Researcher: The target is a Roadblock/LAMTOR2 domain-containing protein: MQETLDALREIPHVISVEFLDKENNNTGLSFQQLSALLNKKSRLTLIGNEGCAVFFENKSSIFLVRTEANVNLGAIDLLIDSLKKRA

The starting binder is a nanobody, numbered sequentially along its chain: QVQLVESGGALVQPGGSLRLSCAASGFTVRNYRMRWYRQAPGKEREWVAGIDAYTRSTSYEDSVKGRFTISRDDARNTVYLQMNSLKPEDTAVYYCAKIEIVGLVRFKYYWGQGTQVTVSS

Co-folded model of the target and the binder:
Amino acid sequence: MQETLDALREIPHVISVEFLDKENNNTGLSFQQLSALLNKKSRLTLIGNEGCAVFFENKSSIFLVRTEANVNLGAIDLLIDSLKKRA
Amino acid sequence: QVQLVESGGALVQPGGSLRLSCAASGFTVRNYRMRWYRQAPGKEREWVAGIDAYTRSTSYEDSVKGRFTISRDDARNTVYLQMNSLKPEDTAVYYCAKIEIVGLVRFKYYWGQGTQVTVSS
């Protein structure tokens, strides 16, 4: 778990890797909304002009990766997929 | 008021070393992700190295990995870039940056004035 989160932080153009608090996450979406959007999906990726937000669920926790726009999303996807295979 | 002042840029021969400094005021560097960027003439500004506020983890652009080291002195509120084995392609103006998260995928960059590094024989 922690090793994979640290690897995400080392990907070029990744700005932050955060654990989302169930009460307050400052994303504009509630934990319930995010959980519903992630239901039956491996991850949720939002692409904007200035960057990307990747949400993923692991063991009932939701994580957020914030990036600049020119990040290698494939590298992020591979690391996130490694967590799911070990669950 | 946020200020970043880079220094230490010079003319050096290939194979030489330099240490760049980024003195910060108006904020505490340990609380923010800090990065070095560089811009060569006629090129876009590119990321060089970063240091994480949370874990102090460092990351590097592939062409500088193993030669450059980013570090931070919290007592002096200063970020450093140690550059070894310098090559002509390292010639650029080097900028220090503070990155502030202001939205889900929105960032505000604060830049210094830059310091010129020239690697030439």
């Amino acid at each position: 778990m922690q090793e994979t989160l640290d690897a995400l932080r080392e990907i070029p153009h990744v700005i932050s890797v955060e654990f989302l608090d169930k009460e307050n996450n400052n994303t504009g979406l509630s934990f319930q909304q995010l959980s519903a959007l992630l239901n039956k999906k491996s991850r949720l990726t939002l692409i904007g002009n200035e960057g990307c937000a990747v949400f993923f669920e692991n063991k009932s926790s939701i994580f957020l990766v914030r990036t600049e726009a020119n990040v290698n999303l494939g590298a992020i996807d591979l690391l996130i997929d490694s967590l799911k295979k070990r669950a | 008021q946020v200020q970043l002042v880079e220094s230490g840029g010079a003319l050096v021969q290939p194979g030489g070393s330099l240490r760049l400094s980024c003195a910060a005021s108006g904020f505490t560097v340990r609380n923010y992700r800090m990065r070095w960027y560089r811009q060569a003439p006629g090129k876009e500004r590119e990321w060089v190295a970063g240091i994480d506020a949370y874990t102090r983890s460092t990351s590097y652009e592939d062409s500088v990995k193993g030669r450059f080291t980013i570090s931070r002195d919290d007592a002096r509120n200063t970020v450093y870039l140690q550059m070894n084995s310098l090559k002509p392609e390292d010639t650029a103006v080097y900028y220090c940056a503070k990155i502030e998260i202001v939205g889900l995928v929105r960032f505000k960059y604060y830049w210094g004035q830059g310091t010129q590094v020239t690697v030439s024989s």

Modeller: All structures and outcomes here come from computed models of the interface, not from measurements.

Researcher: The first candidate changes the binder's arginine 33 to glutamate and phenylalanine 107 to glutamine. Arg33, in CDR1, rests on target Ile15 and hydrogen-bonds to its backbone. Phe107, in CDR3, lies against target Ile15, Arg66 and Thr67. Is the pair predicted to help, hurt or be neutral?

Modeller: It hurts badly, and no reliable binding pose emerges. Both substitutions probably strip cover from the target's hydrophobic Ile15, though their effects can't be separated.

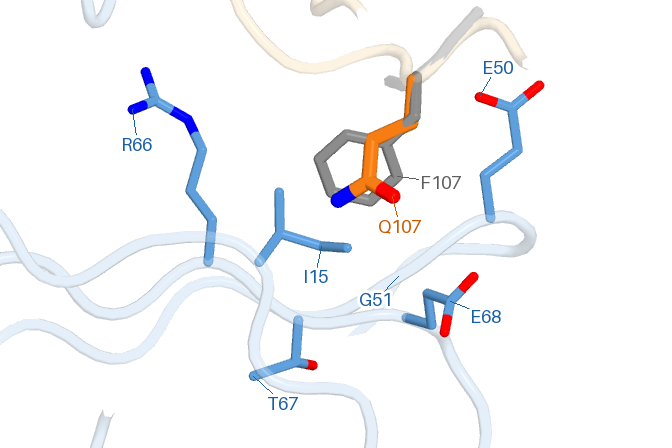
Phenylalanine 107 to glutamine, overlaid on the earlier pose, with the old side chain gray, the new one orange, and target residues including Ile15 and Arg66 blue. Dashes in these pictures mark polar contacts in a single prediction; the text goes by what most predictions agree on, which may be fewer bonds.

Researcher: Binder Arg35, in CDR1, forms a salt bridge with target Glu68 and a hydrogen bond to the Val14 backbone. In CDR3, Gly103 grazes target Arg66, and Val105 sits on target Gly51, Cys52 and Ala53. Is predicted binding worse after arginine 35 to serine, glycine 103 to aspartate and valine 105 to tyrosine?

Modeller: Yes, it is worse, and the pose is uncertain. The lost charge pair or tyrosine's bulk could be responsible.

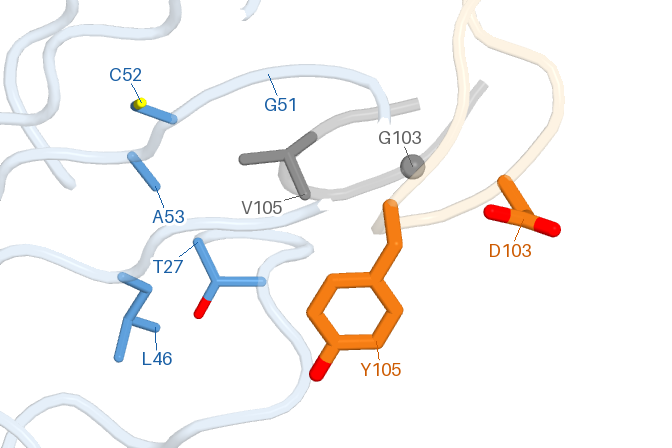
Valine 105 to tyrosine and glycine 103 to aspartate, overlaid on the earlier pose near target Thr27, Gly51 and Ala53.

Researcher: In CDR2, Asp52 just brushes target Arg9, as Ser57 does target Glu10. Do aspartate 52 to serine and serine 57 to aspartate enhance predicted affinity?

Modeller: No, they diminish it, leaving no dependable pose. Moving a negative charge away from the target's arginine and toward its glutamate may be unfavorable.

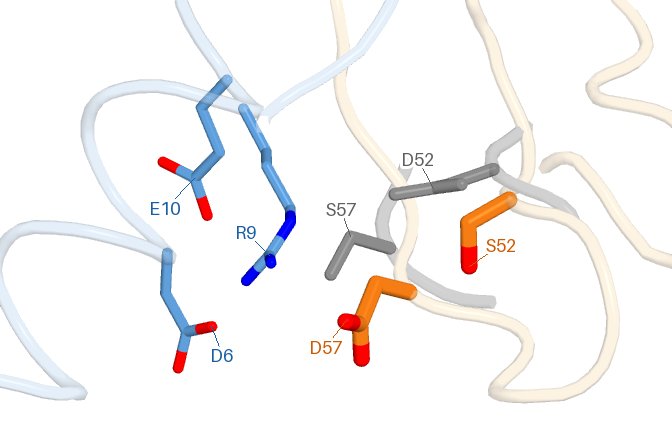
Serine 57 to aspartate and aspartate 52 to serine, beside target Asp6, Arg9 and Glu10.

Researcher: Does phenylalanine 107 to asparagine alone, replacing the ring against target Ile15, Arg66 and Thr67, reduce computed affinity?

Modeller: Yes, it reduces it. The new contacts are unclear, but a short polar amide probably can't replace the ring's broad packing surface.

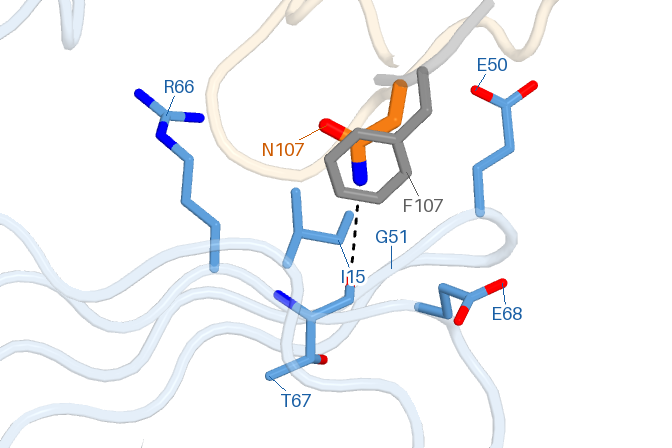
Phenylalanine 107 to asparagine, near target Ile15, Arg66 and Thr67.

Researcher: Leu104, in CDR3, nestles among target Thr27, Ala53, Phe55 and Leu64, while its backbone hydrogen-bonds to target Arg66. Would leucine 104 to histidine compromise the modelled hold?

Modeller: Yes, severely, and the binder can't be placed with confidence. That largely nonpolar pocket seems ill suited to a flat, polar imidazole.

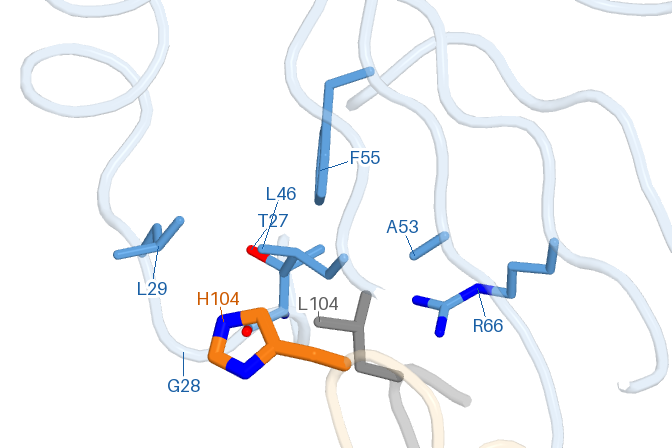
Leucine 104 to histidine, near target Thr27, Ala53 and Phe55.

Researcher: Binder Val105 touches target Gly51, Cys52 and Ala53. Does valine 105 to methionine strengthen predicted binding?

Modeller: Yes, it does, and this candidate becomes the incumbent, the design later candidates build on. Met105 keeps target Gly51 and Cys52, gives up Ala53, and reaches Leu46 and Gly48. Next door, binder Arg106 gains a salt bridge with target Glu50. The longer, flexible side chain probably spans this patch better than valine can.

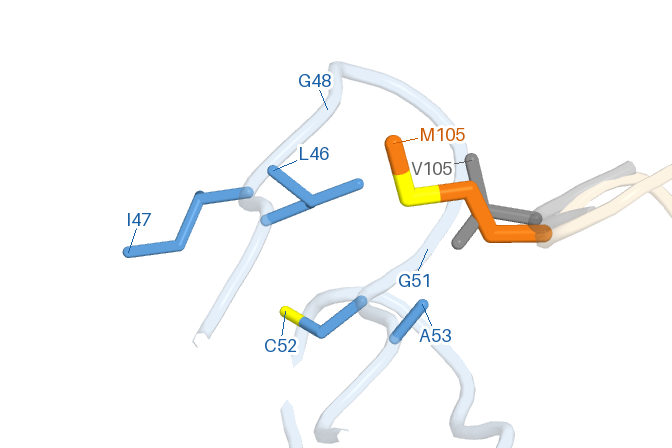
Valine 105 to methionine, with target Leu46, Gly48, Gly51 and Cys52.

Researcher: Binder Arg35 pairs with target Glu68, and Ile101, in CDR3, leans on target Ile15 and Arg66. How do the predictions rate arginine 35 to tyrosine with isoleucine 101 to glutamate?

Modeller: They hurt greatly, with no trustworthy pose. Losing a salt bridge and putting a carboxylate beside target Ile15 are both plausible costs.

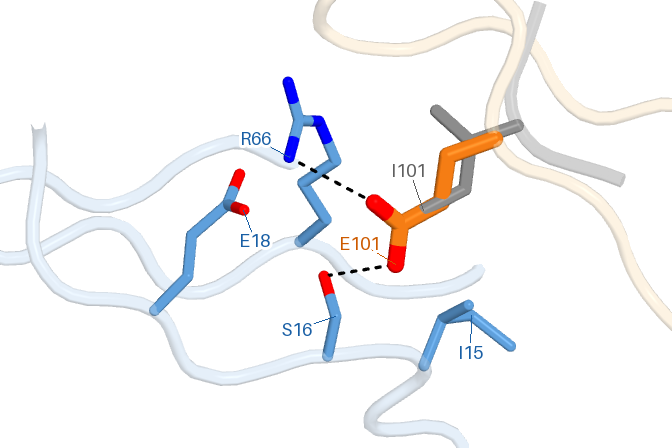
Isoleucine 101 to glutamate, near target Ile15, Glu18 and Arg66.

Researcher: Arg30, in CDR1, has no consistent target contact, while Phe107 covers target Ile15, Arg66 and Thr67. After arginine 30 to isoleucine and phenylalanine 107 to tyrosine, is the binder expected to be worse than the incumbent?

Modeller: No, it is predicted to bind better, and both substitutions carry forward. Ile30 has no lasting contact either. Tyr107 keeps the ring's packing and adds a hydrogen bond to the target's Thr67 backbone. Other contacts shift: binder Arg33 gains target Ser16, Arg35 trades its salt bridge for contact with target Ile15, and Ile101 leaves Ile15. The new hydrogen bond may contribute, but neither substitution is isolated.

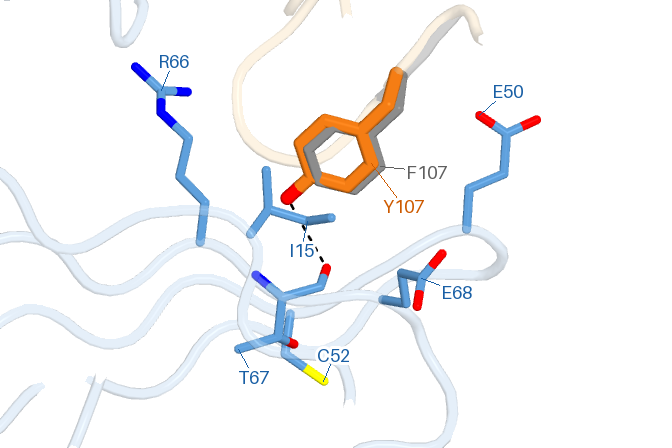
Phenylalanine 107 to tyrosine, with target Ile15, Arg66 and Thr67.

Researcher: Binder Met105 spans the patch around target Leu46, and Tyr107 has that packing and hydrogen bond. Do methionine 105 to glutamate and tyrosine 107 to tryptophan enhance computed affinity?

Modeller: No, it falls sharply, and the pose is unresolved. Glutamate puts charge on an uncharged patch near target Glu50, and tryptophan may be too large for its site.

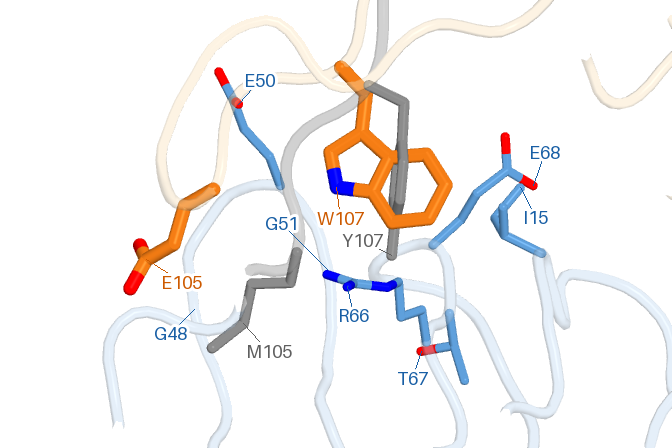
Tyrosine 107 to tryptophan and methionine 105 to glutamate, overlaid on the earlier pose near target Ile15, Glu50 and Arg66.

Researcher: Binder Arg35 now contacts target Val14 and Ile15. The backbones of Gly103 and Leu104 bond to target Arg66, and the leucine touches target Thr27, Ala53 and Phe55. Do arginine 35 to leucine, glycine 103 to isoleucine and leucine 104 to aspartate reduce predicted affinity?

Modeller: Yes, steeply, and no convincing pose remains. Burying aspartate in the leucine's pocket is a likely penalty, though the other substitutions may add to it.

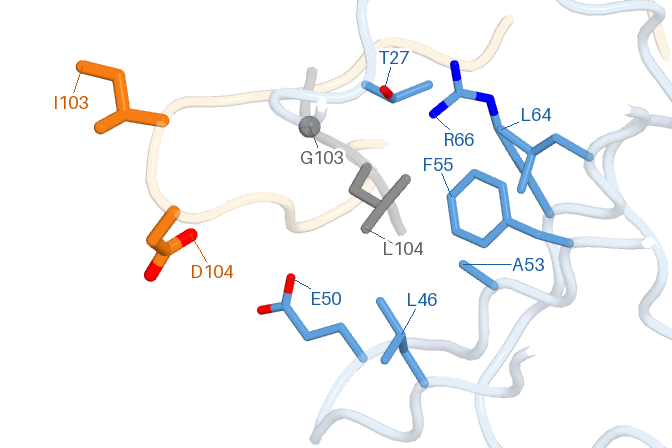
Leucine 104 to aspartate and glycine 103 to isoleucine, overlaid on the earlier pose near target Phe55, Leu64 and Arg66.

Researcher: In the incumbent, Asp52 forms a salt bridge with target Arg9. Would aspartate 52 to leucine compromise the modelled hold?

Modeller: Yes, it loosens it. Leu52 still lies against target Arg9, but the charge pair is gone. Binder Arg35 and framework Tyr37 regain bonds to target Glu68, while Ser59 loses target Arg9. In these surroundings, leucine apparently gains too little packing to repay the lost salt bridge.

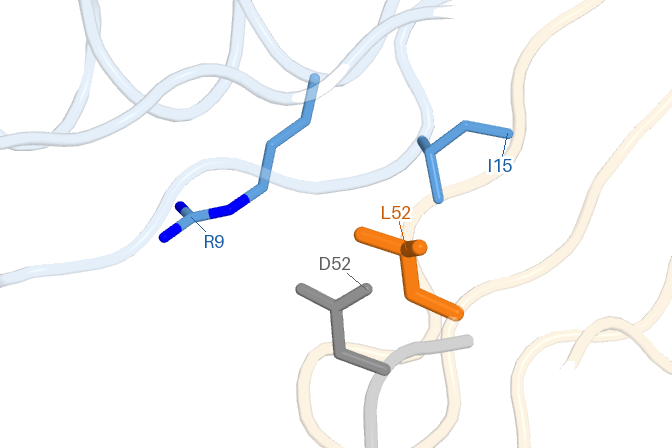
Aspartate 52 to leucine, with target Arg9 and Ile15.

Researcher: Binder Tyr107 covers target Ile15, Arg66 and Thr67 and bonds to the Thr67 backbone. Does tyrosine 107 to methionine strengthen predicted binding?

Modeller: No, it becomes much weaker, without a settled pose. Hydrophobicity alone seems insufficient here, and the site probably favors a flat, rigid ring.

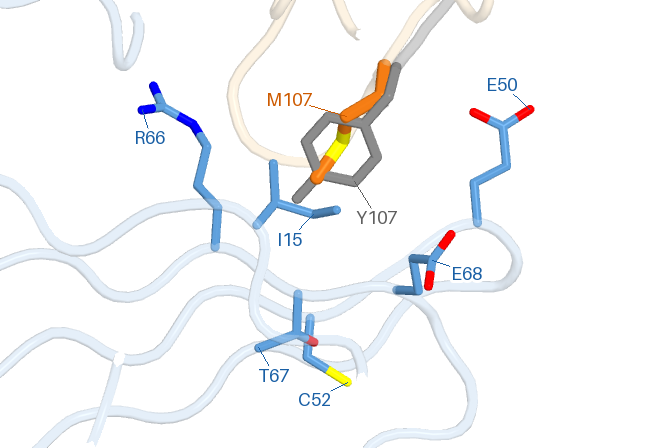
Tyrosine 107 to methionine, near target Ile15, Arg66 and Thr67.

Researcher: Binder Arg33 touches target Ile15 and Ser16 and pairs with Glu18. Asp52 pairs with target Arg9, and Tyr107 sits as before. Do arginine 33 to valine, aspartate 52 to leucine and tyrosine 107 to phenylalanine help, hurt or change nothing?

Modeller: They are predicted to help greatly, making this the incumbent. Val33 keeps target Ile15, and Leu52 now reaches target Val14 and Ile15 as well as Arg9. Phe107 loses the hydrogen bond but extends its packing to target Glu68. Binder Arg35 leaves target Val14 and Ile15 to pair with Glu68, and framework Trp47 settles on target Pro12 and His13.

Leu52 hurts when introduced alone, so context matters. Perhaps the smaller valine lets it join a hydrophobic cluster around target Ile15, though no single substitution can take the credit.

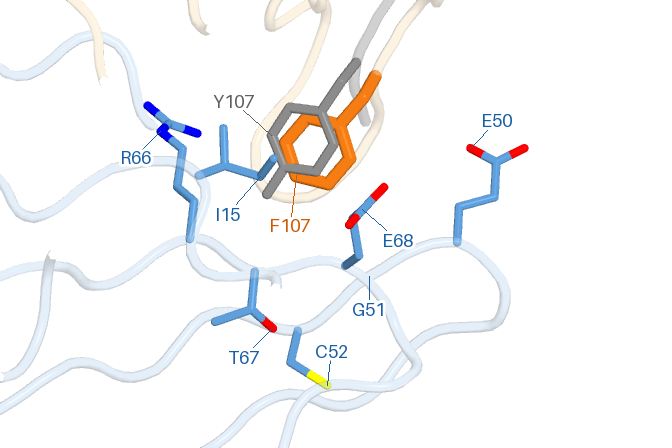
Tyrosine 107 to phenylalanine, with target Ile15, Arg66, Thr67 and Glu68.

Researcher: Binder Val33 touches target Ile15, Ile101 touches target Ile15 and Arg66, and Met105 covers the target's Leu46 patch. Is predicted binding worse after valine 33 to isoleucine, isoleucine 101 to proline and methionine 105 to phenylalanine?

Modeller: Yes, far worse, with no reliable placement. Proline may distort CDR3, or the larger side chains may crowd their sites.

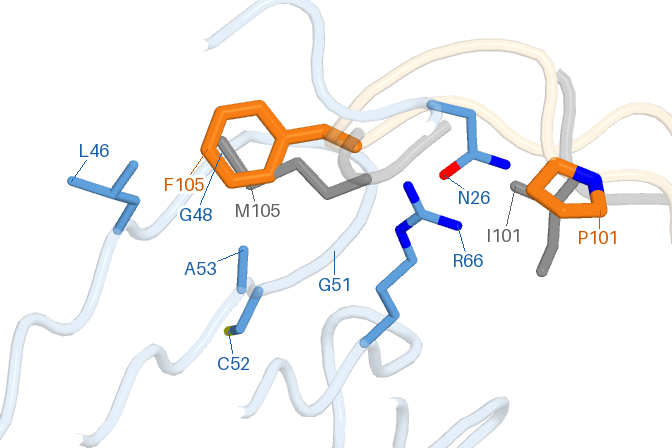
Methionine 105 to phenylalanine and isoleucine 101 to proline, near target Leu46, Cys52 and Arg66.

Researcher: Binder Leu104 fills the pocket of target Thr27, Ala53, Phe55 and Leu64. Does leucine 104 to glutamine enhance modelled affinity?

Modeller: No, it is greatly diminished. Gln104 keeps the backbone hydrogen bond to target Arg66 and still touches Thr27, but loses Ala53, Phe55 and Leu64. Since the backbone bond survives, the missing nonpolar packing is the likely cause.

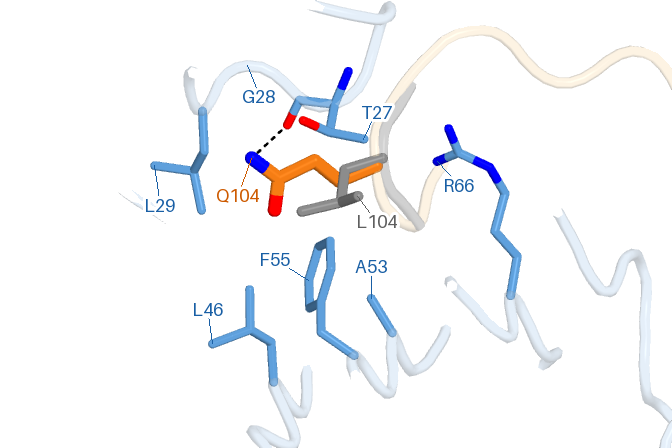
Leucine 104 to glutamine, with target Thr27, Ala53, Phe55 and Arg66.

Researcher: With binder Leu104 in that pocket and Met105 on target Leu46, Gly48, Gly51 and Cys52, do leucine 104 to valine and methionine 105 to leucine reduce expected affinity?

Modeller: Yes, by a wide margin. Val104 keeps target Thr27 and Phe55 but misses Ala53 and Leu64, while Leu105 swaps target Gly48 for Ala53. Binder Arg106 loses its salt bridge, and Phe107 loses target Glu68. Both replacements are hydrophobic, which suggests that length and shape matter too.

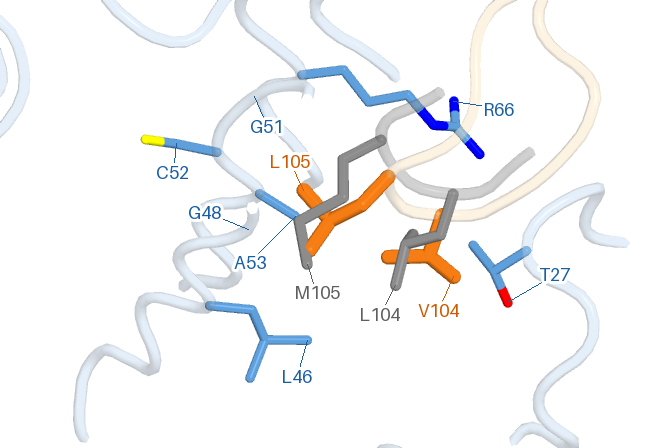
Methionine 105 to leucine and leucine 104 to valine, near target Thr27, Leu46, Gly48 and Ala53.

Researcher: Would leucine 104 to aspartate alone, in that same pocket by target Phe55 and Leu64, compromise the predicted hold?

Modeller: Yes, drastically, and no clear pose survives. A carboxylate would probably have to shed its water for little return from those nonpolar walls.

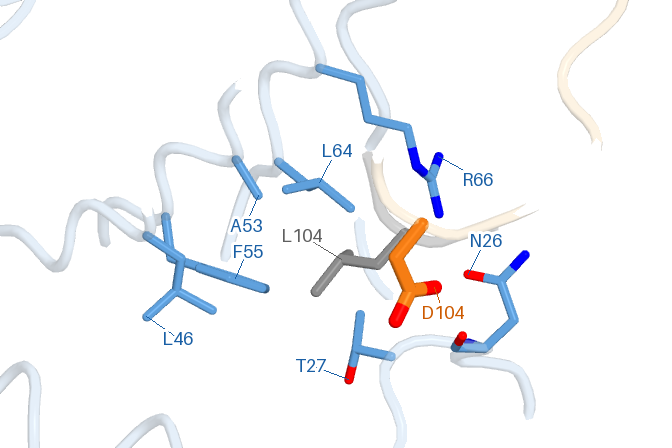
Leucine 104 to aspartate, near target Ala53, Phe55 and Leu64.

Researcher: In CDR2, Leu52 contacts target Arg9, Val14 and Ile15, and Thr55 skims that arginine. Binder Gly103 bonds through its backbone to target Arg66. Do leucine 52 to tyrosine, threonine 55 to aspartate and glycine 103 to tyrosine strengthen computed binding?

Modeller: No, it gets far weaker. Tyr52 hydrogen-bonds to the backbone of target Arg9 and Val14, Asp55 pairs with target Arg9, and Tyr103 touches and bonds to target Thr27 instead of Arg66. Meanwhile binder Ile101, Leu104 and Phe107 lose target Ile15, Leu64 and Glu68, respectively. CDR3 may be less well seated, but the contacts don't fully explain so large a drop.

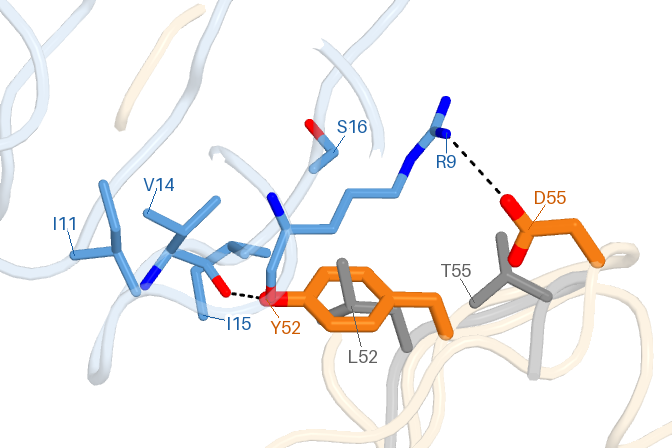
Leucine 52 to tyrosine and threonine 55 to aspartate, with target Arg9, Val14 and Ile15.

Researcher: Which candidate ranks highest overall?

Modeller: The one carrying Ile30, Val33, Leu52 and Met105, with position 107 back at phenylalanine. It has a confidently modelled interface and is predicted to bind far better than the start.

Its sequence is: QVQLVESGGALVQPGGSLRLSCAASGFTVINYVMRWYRQAPGKEREWVAGILAYTRSTSYEDSVKGRFTISRDDARNTVYLQMNSLKPEDTAVYYCAKIEIVGLMRFKYYWGQGTQVTVSS

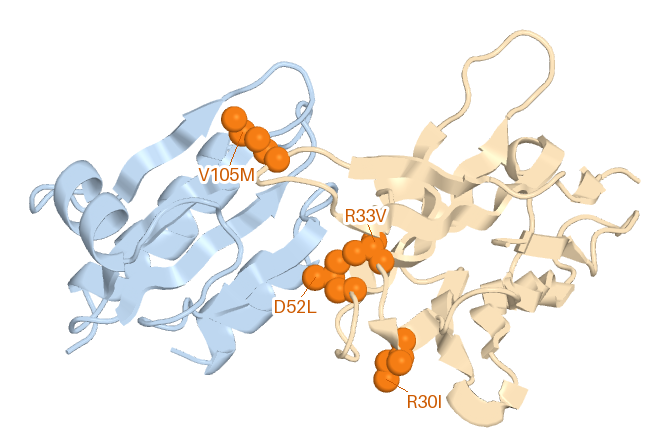
The whole final complex, with the target pale blue, the binder pale orange, and side chains that differ from the start as orange spheres.

Researcher: What does this target want from a binder?

Modeller: The predictions favor closely fitted nonpolar packing, led by CDR3. That means leucine at 104 for the target's Phe55 and Leu64 pocket, methionine at 105 to reach target Leu46 and Gly48, and phenylalanine or tyrosine at 107. Around target Ile15, they favor binder Val33 and Leu52 together, alongside Ile99, Ile101 and Phe107.

Polar contacts complete the preferred model: the binder's backbone at 103 and 104 bonds to target Arg66, Arg35 and Tyr109 engage target Glu68, and Arg106 pairs with target Glu50.

The predictions disfavor polar or charged residues at 104, losing the ring at 107, and leucine at 52 on its own. Acidic residues at 33, 101 or 105 and replacements for Gly103 also fare poorly, though only ever in combination with other substitutions. Extra hydrogen bonds are no assurance of better predicted binding when CDR3 gives up packing.